Side-chain swaps in a nanobody against a Larkinella LytTR-type protein

The target was an HTH LytTR-type domain-containing protein from Larkinella, possibly a single domain of it. Its site comprised a short strand, neighbouring helices and loops, and a histidine-rich stretch near the C-terminus.

Target sequence: MESTLVTHLSGWGNYTRIHYADGKEKVVCRTLKRALAKTPFSHFIRIHRKTAVNPFFVARIRWPANAQAGSARCIIKGSASPGGQSLTVSRRRIALVRRQFDQYHHVADGHS

Starting binder, a 125-residue nanobody: QVQLVESGGGLVQAGGSLRLACIASGRISSNYGMAWFRQAPGKEREFVAAIIRGDSVTYYGESVKGRFTISRDNAKNTVYLQMNRLKPEDTAVYFCAARGLRYDSDGDTEFIYFWGQGTQVTVSS

Predicted complex (target, then binder):
Amino acid sequence: MESTLVTHLSGWGNYTRIHYADGKEKVVCRTLKRALAKTPFSHFIRIHRKTAVNPFFVARIRWPANAQAGSARCIIKGSASPGGQSLTVSRRRIALVRRQFDQYHHVADGHS
Amino acid sequence: QVQLVESGGGLVQAGGSLRLACIASGRISSNYGMAWFRQAPGKEREFVAAIIRGDSVTYYGESVKGRFTISRDNAKNTVYLQMNRLKPEDTAVYFCAARGLRYDSDGDTEFIYFWGQGTQVTVSS
Repeated sequence: MESTLVTHLSGWGNYTRIHYADGKEKVVCRTLKRALAKTPFSHFIRIHRKTAVNPFFVARIRWPANAQAGSARCIIKGSASPGGQSLTVSRRRIALVRRQFDQYHHVADGHS
Repeated sequence: QVQLVESGGGLVQAGGSLRLACIASGRISSNYGMAWFRQAPGKEREFVAAIIRGDSVTYYGESVKGRFTISRDNAKNTVYLQMNRLKPEDTAVYFCAARGLRYDSDGDTEFIYFWGQGTQVTVSS
């Protein structure tokens, strides 16, 4: 099971909350930006000013109908949240987040 | 399209080792996440290991942590699973998987796996 794996980070000021797949949390005295600069979190994708996600745990992203329709929703799943947890992708980050996920994943559209 | 072919399965005594290989063809980027899963008869498919962003980030299922090692050889388009100190409980069909995405009818992104055919690993006591 992925009980020791990190699903996402949430930041505020000089602190970052580390969220584990089993629901446990740990707080470190480091800004979100600094946490993301190095291993083990350098592959996380920042989706909001205060949130970065581990792409391994992302199950679904719900995109707004158009650029003015609001934010996107990033659905992550771990053992403590088998039905999923919805996190906000800020409007200004939508295009970048889509590009970043495309770099990690092959698009399943080879013959259509 | 993506094609994944596993090899290296077989019969081994408990305590032994095997190395599985997964050769990827088609439009696979070195940045794609690759994973191994396993399925014993009558059980759900279980996550074993994953490697993301080349070879810099690895994940392991709790039951195999410390015994199994996932690695990637980008020059050969191959992902490996080194399995040490094998137990009868490790007996399963092992599947290589590549992380992908698709768009559903609403335009949302769904994250999925492309699967290989599987290779049988049998560990006798």

All structures and changes in binding were computed, and none was confirmed by measurement. A script chose the swaps, and each round was built on and compared with the current lead. Numbering runs sequentially along each chain, without an antibody scheme.

1. Against the target, the variant with Tyr59→Leu, Gly100→Asp and Leu101→Met was predicted to perform worse than the starting design. In CDR2, Tyr59 had rested against target Leu5 and His43 and hydrogen-bonded to His43 and Asn54, bonds a leucine side chain cannot make. In CDR3, Met101 still touched target His105 but lacked the old backbone bonds to His106 and Ala108, while binder Asp100 only grazed the surface. The pose shifted, and the swaps were dropped.

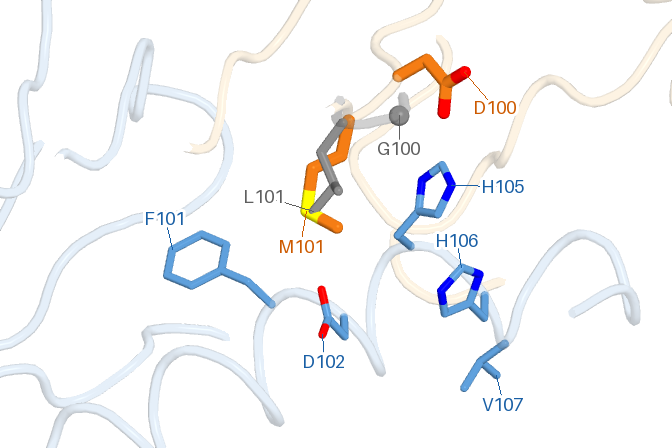
Leu101→Met and Gly100→Asp near target His105, His106 and Val107, with old side chains gray, new ones orange and target residues blue. Only one of the repeated predictions is pictured each time, with dashes for its possible hydrogen bonds; the text counts only contacts that most of the models share.

2. If Gly100→Asn, Thr109→Glu and Glu110→Gln were introduced, binding was expected to weaken greatly. Binder Thr109 had paired with the backbone of target Ile61 and hydrogen-bonded to Trp63, and binder Glu110 had lain against target Arg60. The variant could not be placed reliably, so disruption of this strand pairing was only a possible cause.

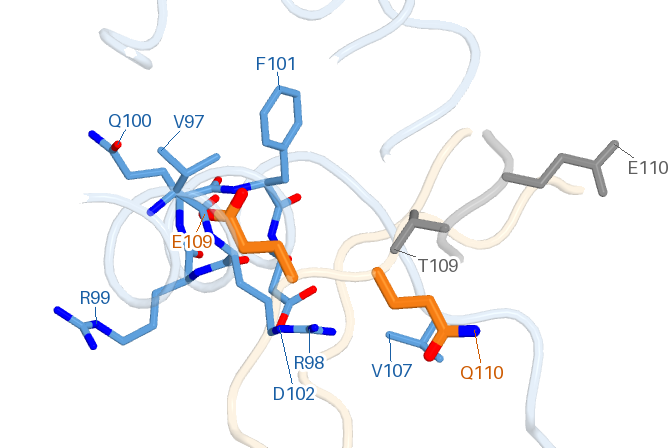
Thr109→Glu and Glu110→Gln, with the variant laid onto the earlier pose, beside target Arg98, Phe101 and Asp102.

3. All told, the variant with Leu101→Phe and Asp108→Arg was predicted to bind far more weakly. Binder Asp108 had contacted target Arg62 and the backbone of Trp63, so a positive charge there may have been repelled. With no dependable pose, that effect could not be separated from the added bulk at binder position 101.

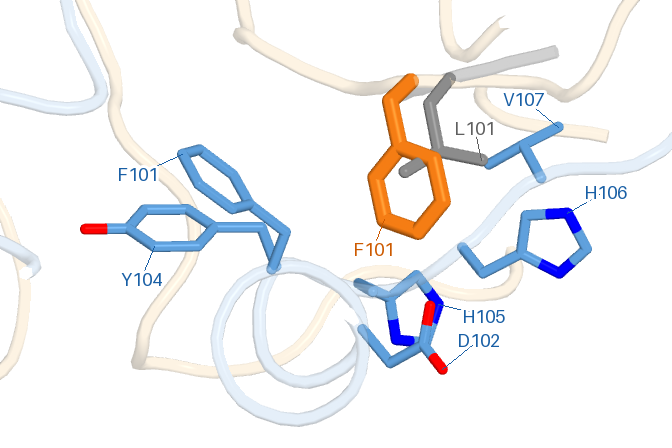
Leu101→Phe with target Phe101, His105, His106 and Val107.

4. With Tyr32→Asn and Ile52→Leu, the binder was expected to bind more tightly, and it became the current lead. In CDR1, Asn32 gave up the tyrosine's hydrogen bonds to target His106, and in CDR2, Leu52 kept target Phe56 but lost Tyr104. Binder Arg99 gained a bond to the backbone of target Pro55, and binder Phe114 met target Val107. Given the losses, the contacts did not readily explain the improvement.

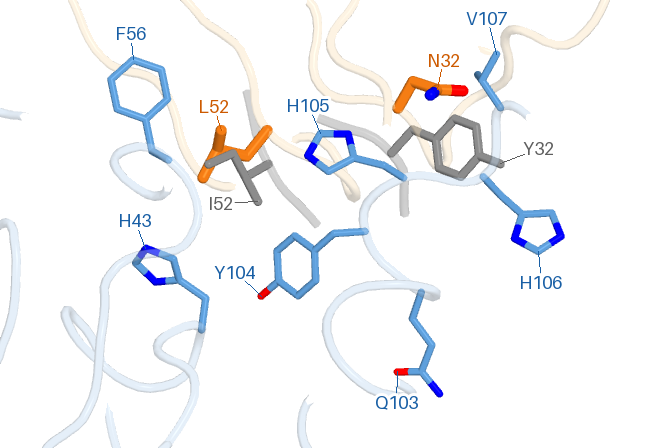
Tyr32→Asn and Ile52→Leu with target Phe56, Tyr104, His105 and His106.

5. The binder bearing Ala50→Tyr, Leu101→Trp and Asp104→Trp was modelled as engaging the target less tightly than the current lead. Tyr50 in CDR2 stayed on target Phe56, and Trp101 spread over target Asp102, His105 and His106. However, Trp104 in CDR3 forfeited a salt bridge to target Arg60, and binder Asp108 lost its bond to target Trp63. The extra aromatic packing apparently did not compensate.

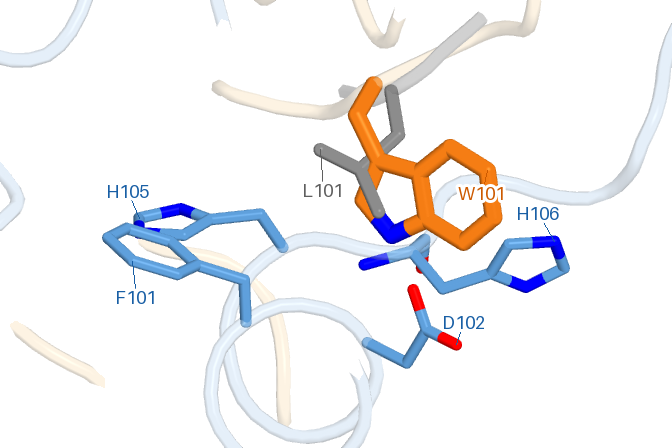
Leu101→Trp with target Phe101, Asp102, His105 and His106.

6. Under Ala50→Glu, Gly107→Ser and Thr109→Phe, predicted affinity fell sharply. No trustworthy pose emerged. Glu50 may have put a charge against the ring of target Phe56, and Phe109 replaced a small polar residue that had hydrogen-bonded to target Trp63.

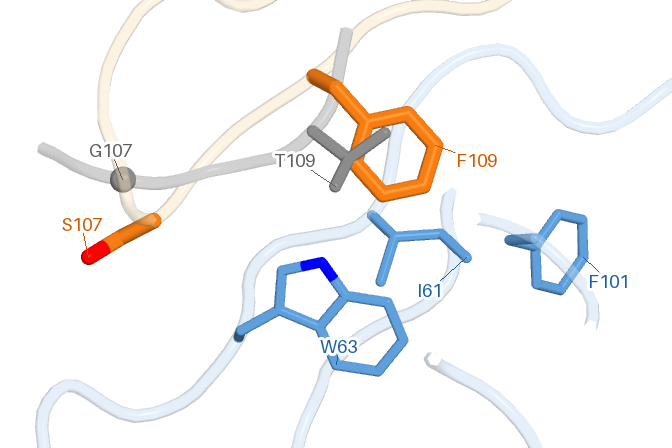
Thr109→Phe and Gly107→Ser with target Ile61, Trp63 and Phe101.

7. Against the target, the variant with Arg27→Ser and Phe111→Val was predicted to do worse than the current lead. Phe111 in CDR3 had nestled among target Val58, Ala59, Ile61 and Phe101. Valine kept its backbone bond and packing with Ala59 alone, suggesting that it was too small for this hydrophobic patch. Ser27 in CDR1 lost only glancing contacts.

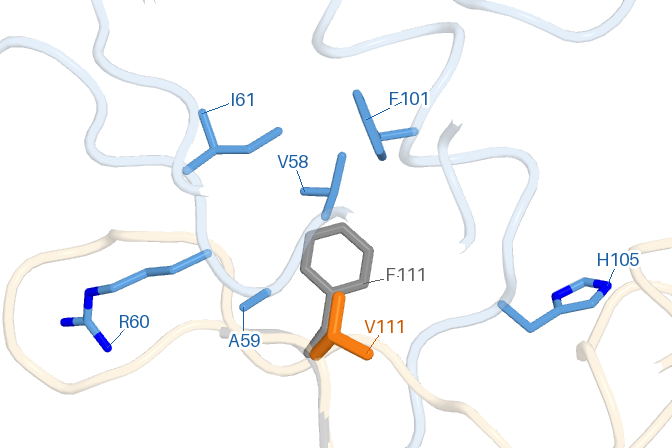
Phe111→Val with target Val58, Ala59, Ile61 and Phe101.

8. If Arg99→Lys and Phe114→Val were introduced, binding was expected to stay about the same. In CDR3, Lys99 reproduced arginine's hydrogen bonds to the backbone of target Pro55, Phe56 and Val58, and Val114 still leaned on target Val107. Both replacements seemed to do the old jobs, but neither was carried forward.

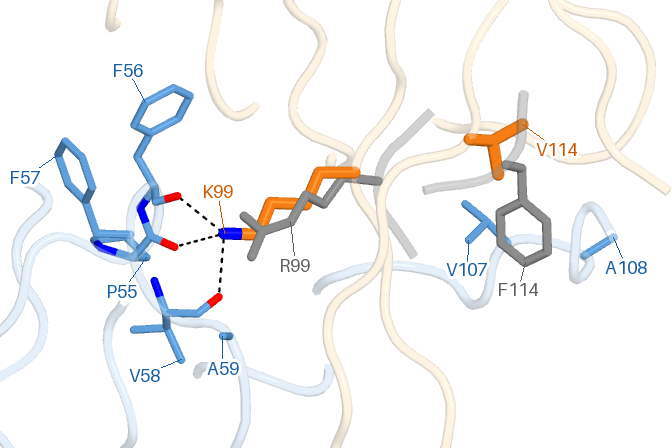
Arg99→Lys and Phe114→Val with target Pro55, Phe56, Val58 and Val107.

9. All told, the variant with Gly33→Pro and Ala50→Tyr was predicted to bind more strongly, and it became the current lead. Pro33 settled against target His105, where glycine had made no lasting contact, and may also have stiffened CDR1. Tyr50 offered an aromatic ring to target Phe56 as binder Leu52 left it, and binder Tyr59 gained packing on target Asn54. Neither swap was tested alone.

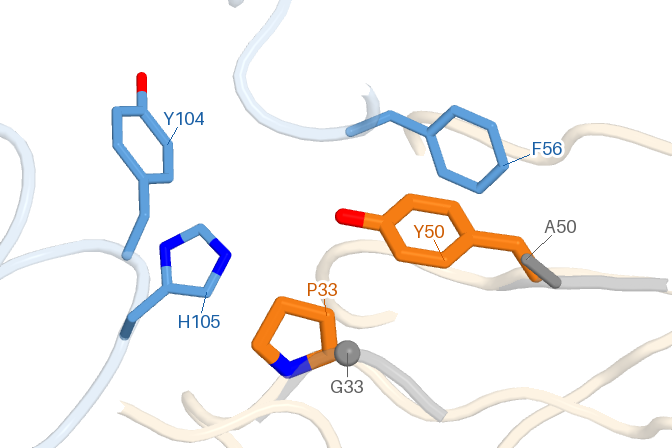
Ala50→Tyr and Gly33→Pro with target Phe56, Tyr104 and His105.

10. With Asp55→Gly and Asp104→Leu, the binder was expected to bind much less tightly. Leu104 could not keep the salt bridge to target Arg60, while position 55 in CDR2 had no stable contact before or after. The pose moved, framework Phe47 left target Phe56, and binder Tyr59 lost its bond to target Asn54. Either swap could have been responsible.

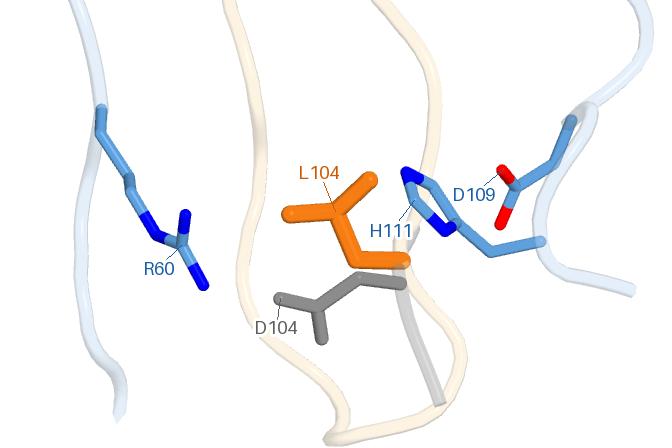
Asp104→Leu with target Arg60, Asp109 and His111.

11. The binder bearing Tyr103→Arg, Asp104→Gly and Gly107→Ser was modelled as engaging the target far less tightly. In CDR3, Arg103 formed a salt bridge with target Asp102 but sat near the like charge of target Arg98, and Gly104 lost the bridge to target Arg60. Ser107 gained a backbone bond to target Trp63, yet binder Tyr59 again parted from target Asn54.

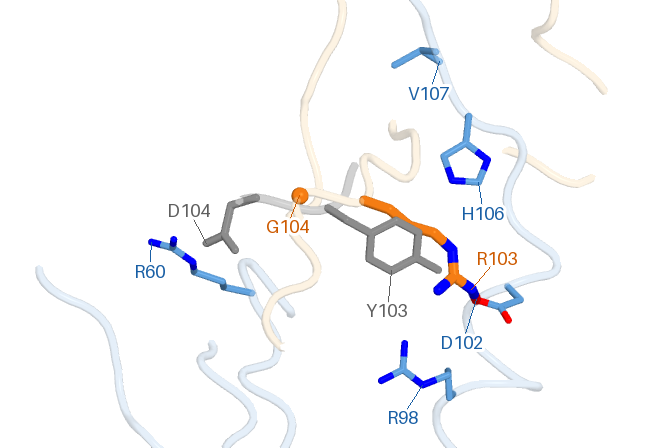
Tyr103→Arg and Asp104→Gly with target Arg60, Arg98 and Asp102.

12. Under Asn31→Phe and Phe111→Arg, computed affinity dropped steeply. Phe31 in CDR1 gained packing on target Tyr104, but Arg111, like valine earlier, held only target Ala59. A charged side chain probably suited the hydrophobic patch poorly, even with the backbone bond intact.

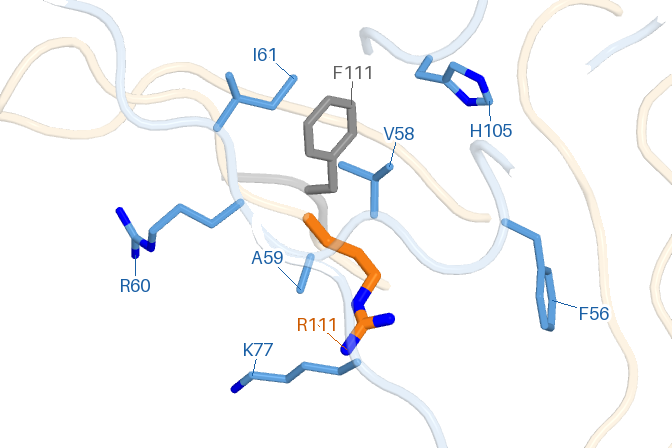
Phe111→Arg with target Val58, Ala59, Arg60 and Ile61.

13. Against the target, the variant with Asp104→Leu, Gly107→Thr and Phe111→Ile was predicted to perform better, and it became the current lead. Ile111 covered target Val58, Ala59, Ile61 and Phe101, trading His105 for Arg60 and Tyr104. Thr107 added a backbone bond to target Trp63, plausibly extending the strand pairing. Leu104 gave up its salt bridge, which thus appeared dispensable here, perhaps because binder Asp108 paired with target Arg60 in this design.

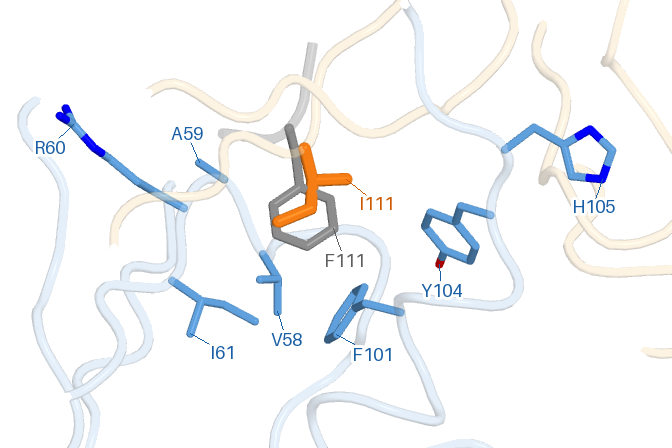
Phe111→Ile with target Val58, Ile61, Phe101 and Tyr104.

14. If Arg53→Leu and Asp55→Gly were introduced, binding was expected to weaken greatly. Neither CDR2 position touched the target consistently before or after, so direct contacts gave no explanation. Binder Tyr59 lost its bonds to target His43 and Asn54, suggesting an indirect effect on the loop's shape.

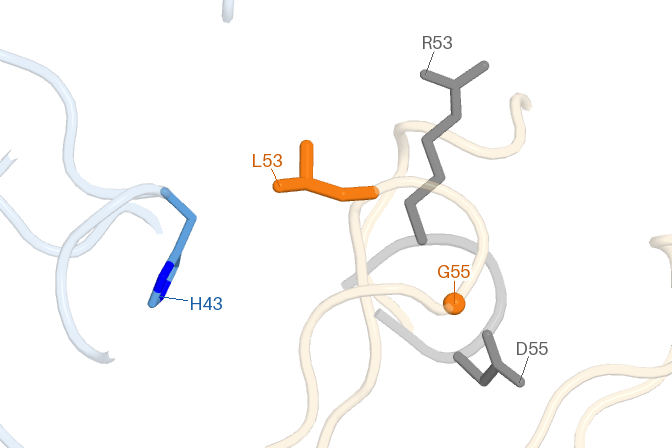
Arg53→Leu and Asp55→Gly with target His43.

15. All told, the variant with Val57→Glu and Tyr103→Trp was predicted to bind far more weakly. Glu57 in CDR2 abandoned valine's contact with target His43, and nearby binder Tyr59 let go of target Leu5 and Asn54. Trp103 lay against target Trp63 and Arg98 instead of His106. Either rearrangement might have been costly.

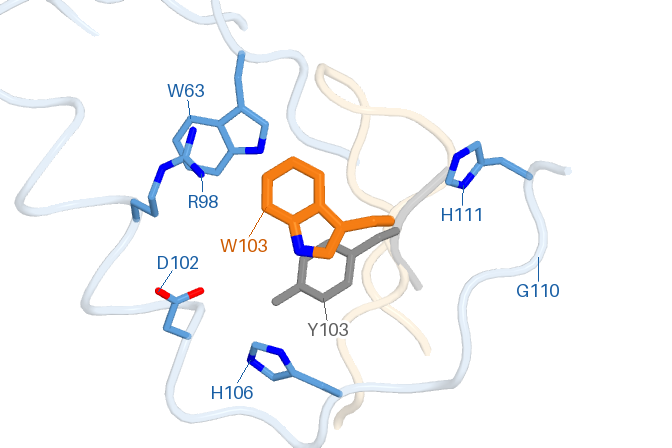
Tyr103→Trp with target Trp63, Arg98 and His106.

16. With Asn31→Thr and Tyr113→Ile, the binder was expected to bind much less tightly. Thr31 exchanged packing on target Gln103 for a hydrogen bond to His105, and Ile113 in CDR3 lost a light touch on target Phe56. These small changes hardly explained the drop, although binder Phe47 also left target Phe56 and binder Tyr59 lost its bond to target Asn54.

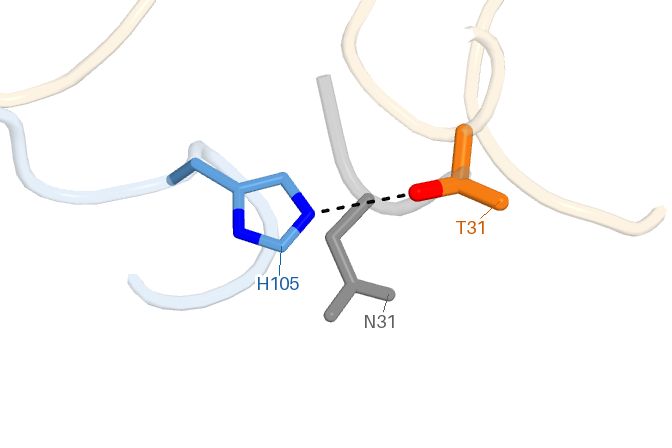
Asn31→Thr beside target His105, with the old binder laid onto the new pose.

The best design came from round 13 and was predicted to bind far better than the start. It carried Tyr32→Asn, Gly33→Pro, Ala50→Tyr, Ile52→Leu, Asp104→Leu, Gly107→Thr and Phe111→Ile.

Final sequence: QVQLVESGGGLVQAGGSLRLACIASGRISSNNPMAWFRQAPGKEREFVAYILRGDSVTYYGESVKGRFTISRDNAKNTVYLQMNRLKPEDTAVYFCAARGLRYLSDTDTEIIYFWGQGTQVTVSS

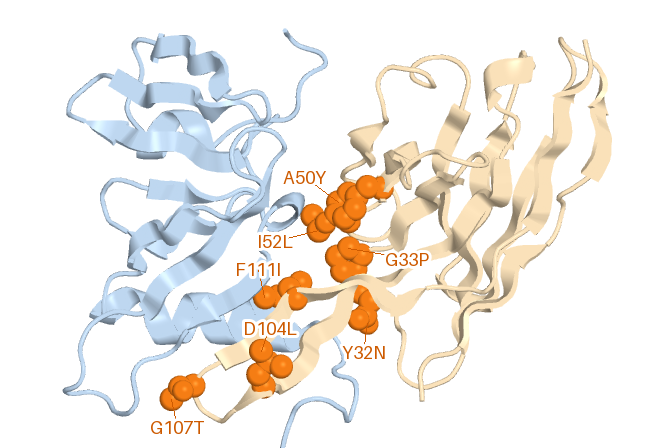
The final complex, with the target pale blue, the binder pale orange and side chains that differ from the start as orange spheres.

Because swaps always came in groups, preferences at single positions remained inferences. The predictions favored a CDR3 whose backbone at positions 107, 109 and 111 paired with target Trp63, Ile61 and Ala59, with threonine at 107 and 109 and a sizeable hydrophobic side chain, isoleucine or phenylalanine, at 111. Binder position 99 suited arginine or lysine, donating hydrogen bonds to the target backbone around Phe56 and Val58. Binder Leu101 lay along the histidine-rich stretch, and every lead kept an acidic partner for target Arg60.

Outside CDR3, the predictions favored proline at binder position 33, aromatic rings at 47 and 50 against target Phe56, and binder Val57 against target His43. Binder Tyr59 supplied both packing and hydrogen bonds, and loss of its bond to target Asn54 repeatedly accompanied weaker predicted binding. The choices to avoid, seen only in poorer variants, included valine or arginine at binder position 111, leucine at 59, glutamate at 50 or 57, glycine at 55, arginine at 108, and larger replacements for Leu101 or Thr109.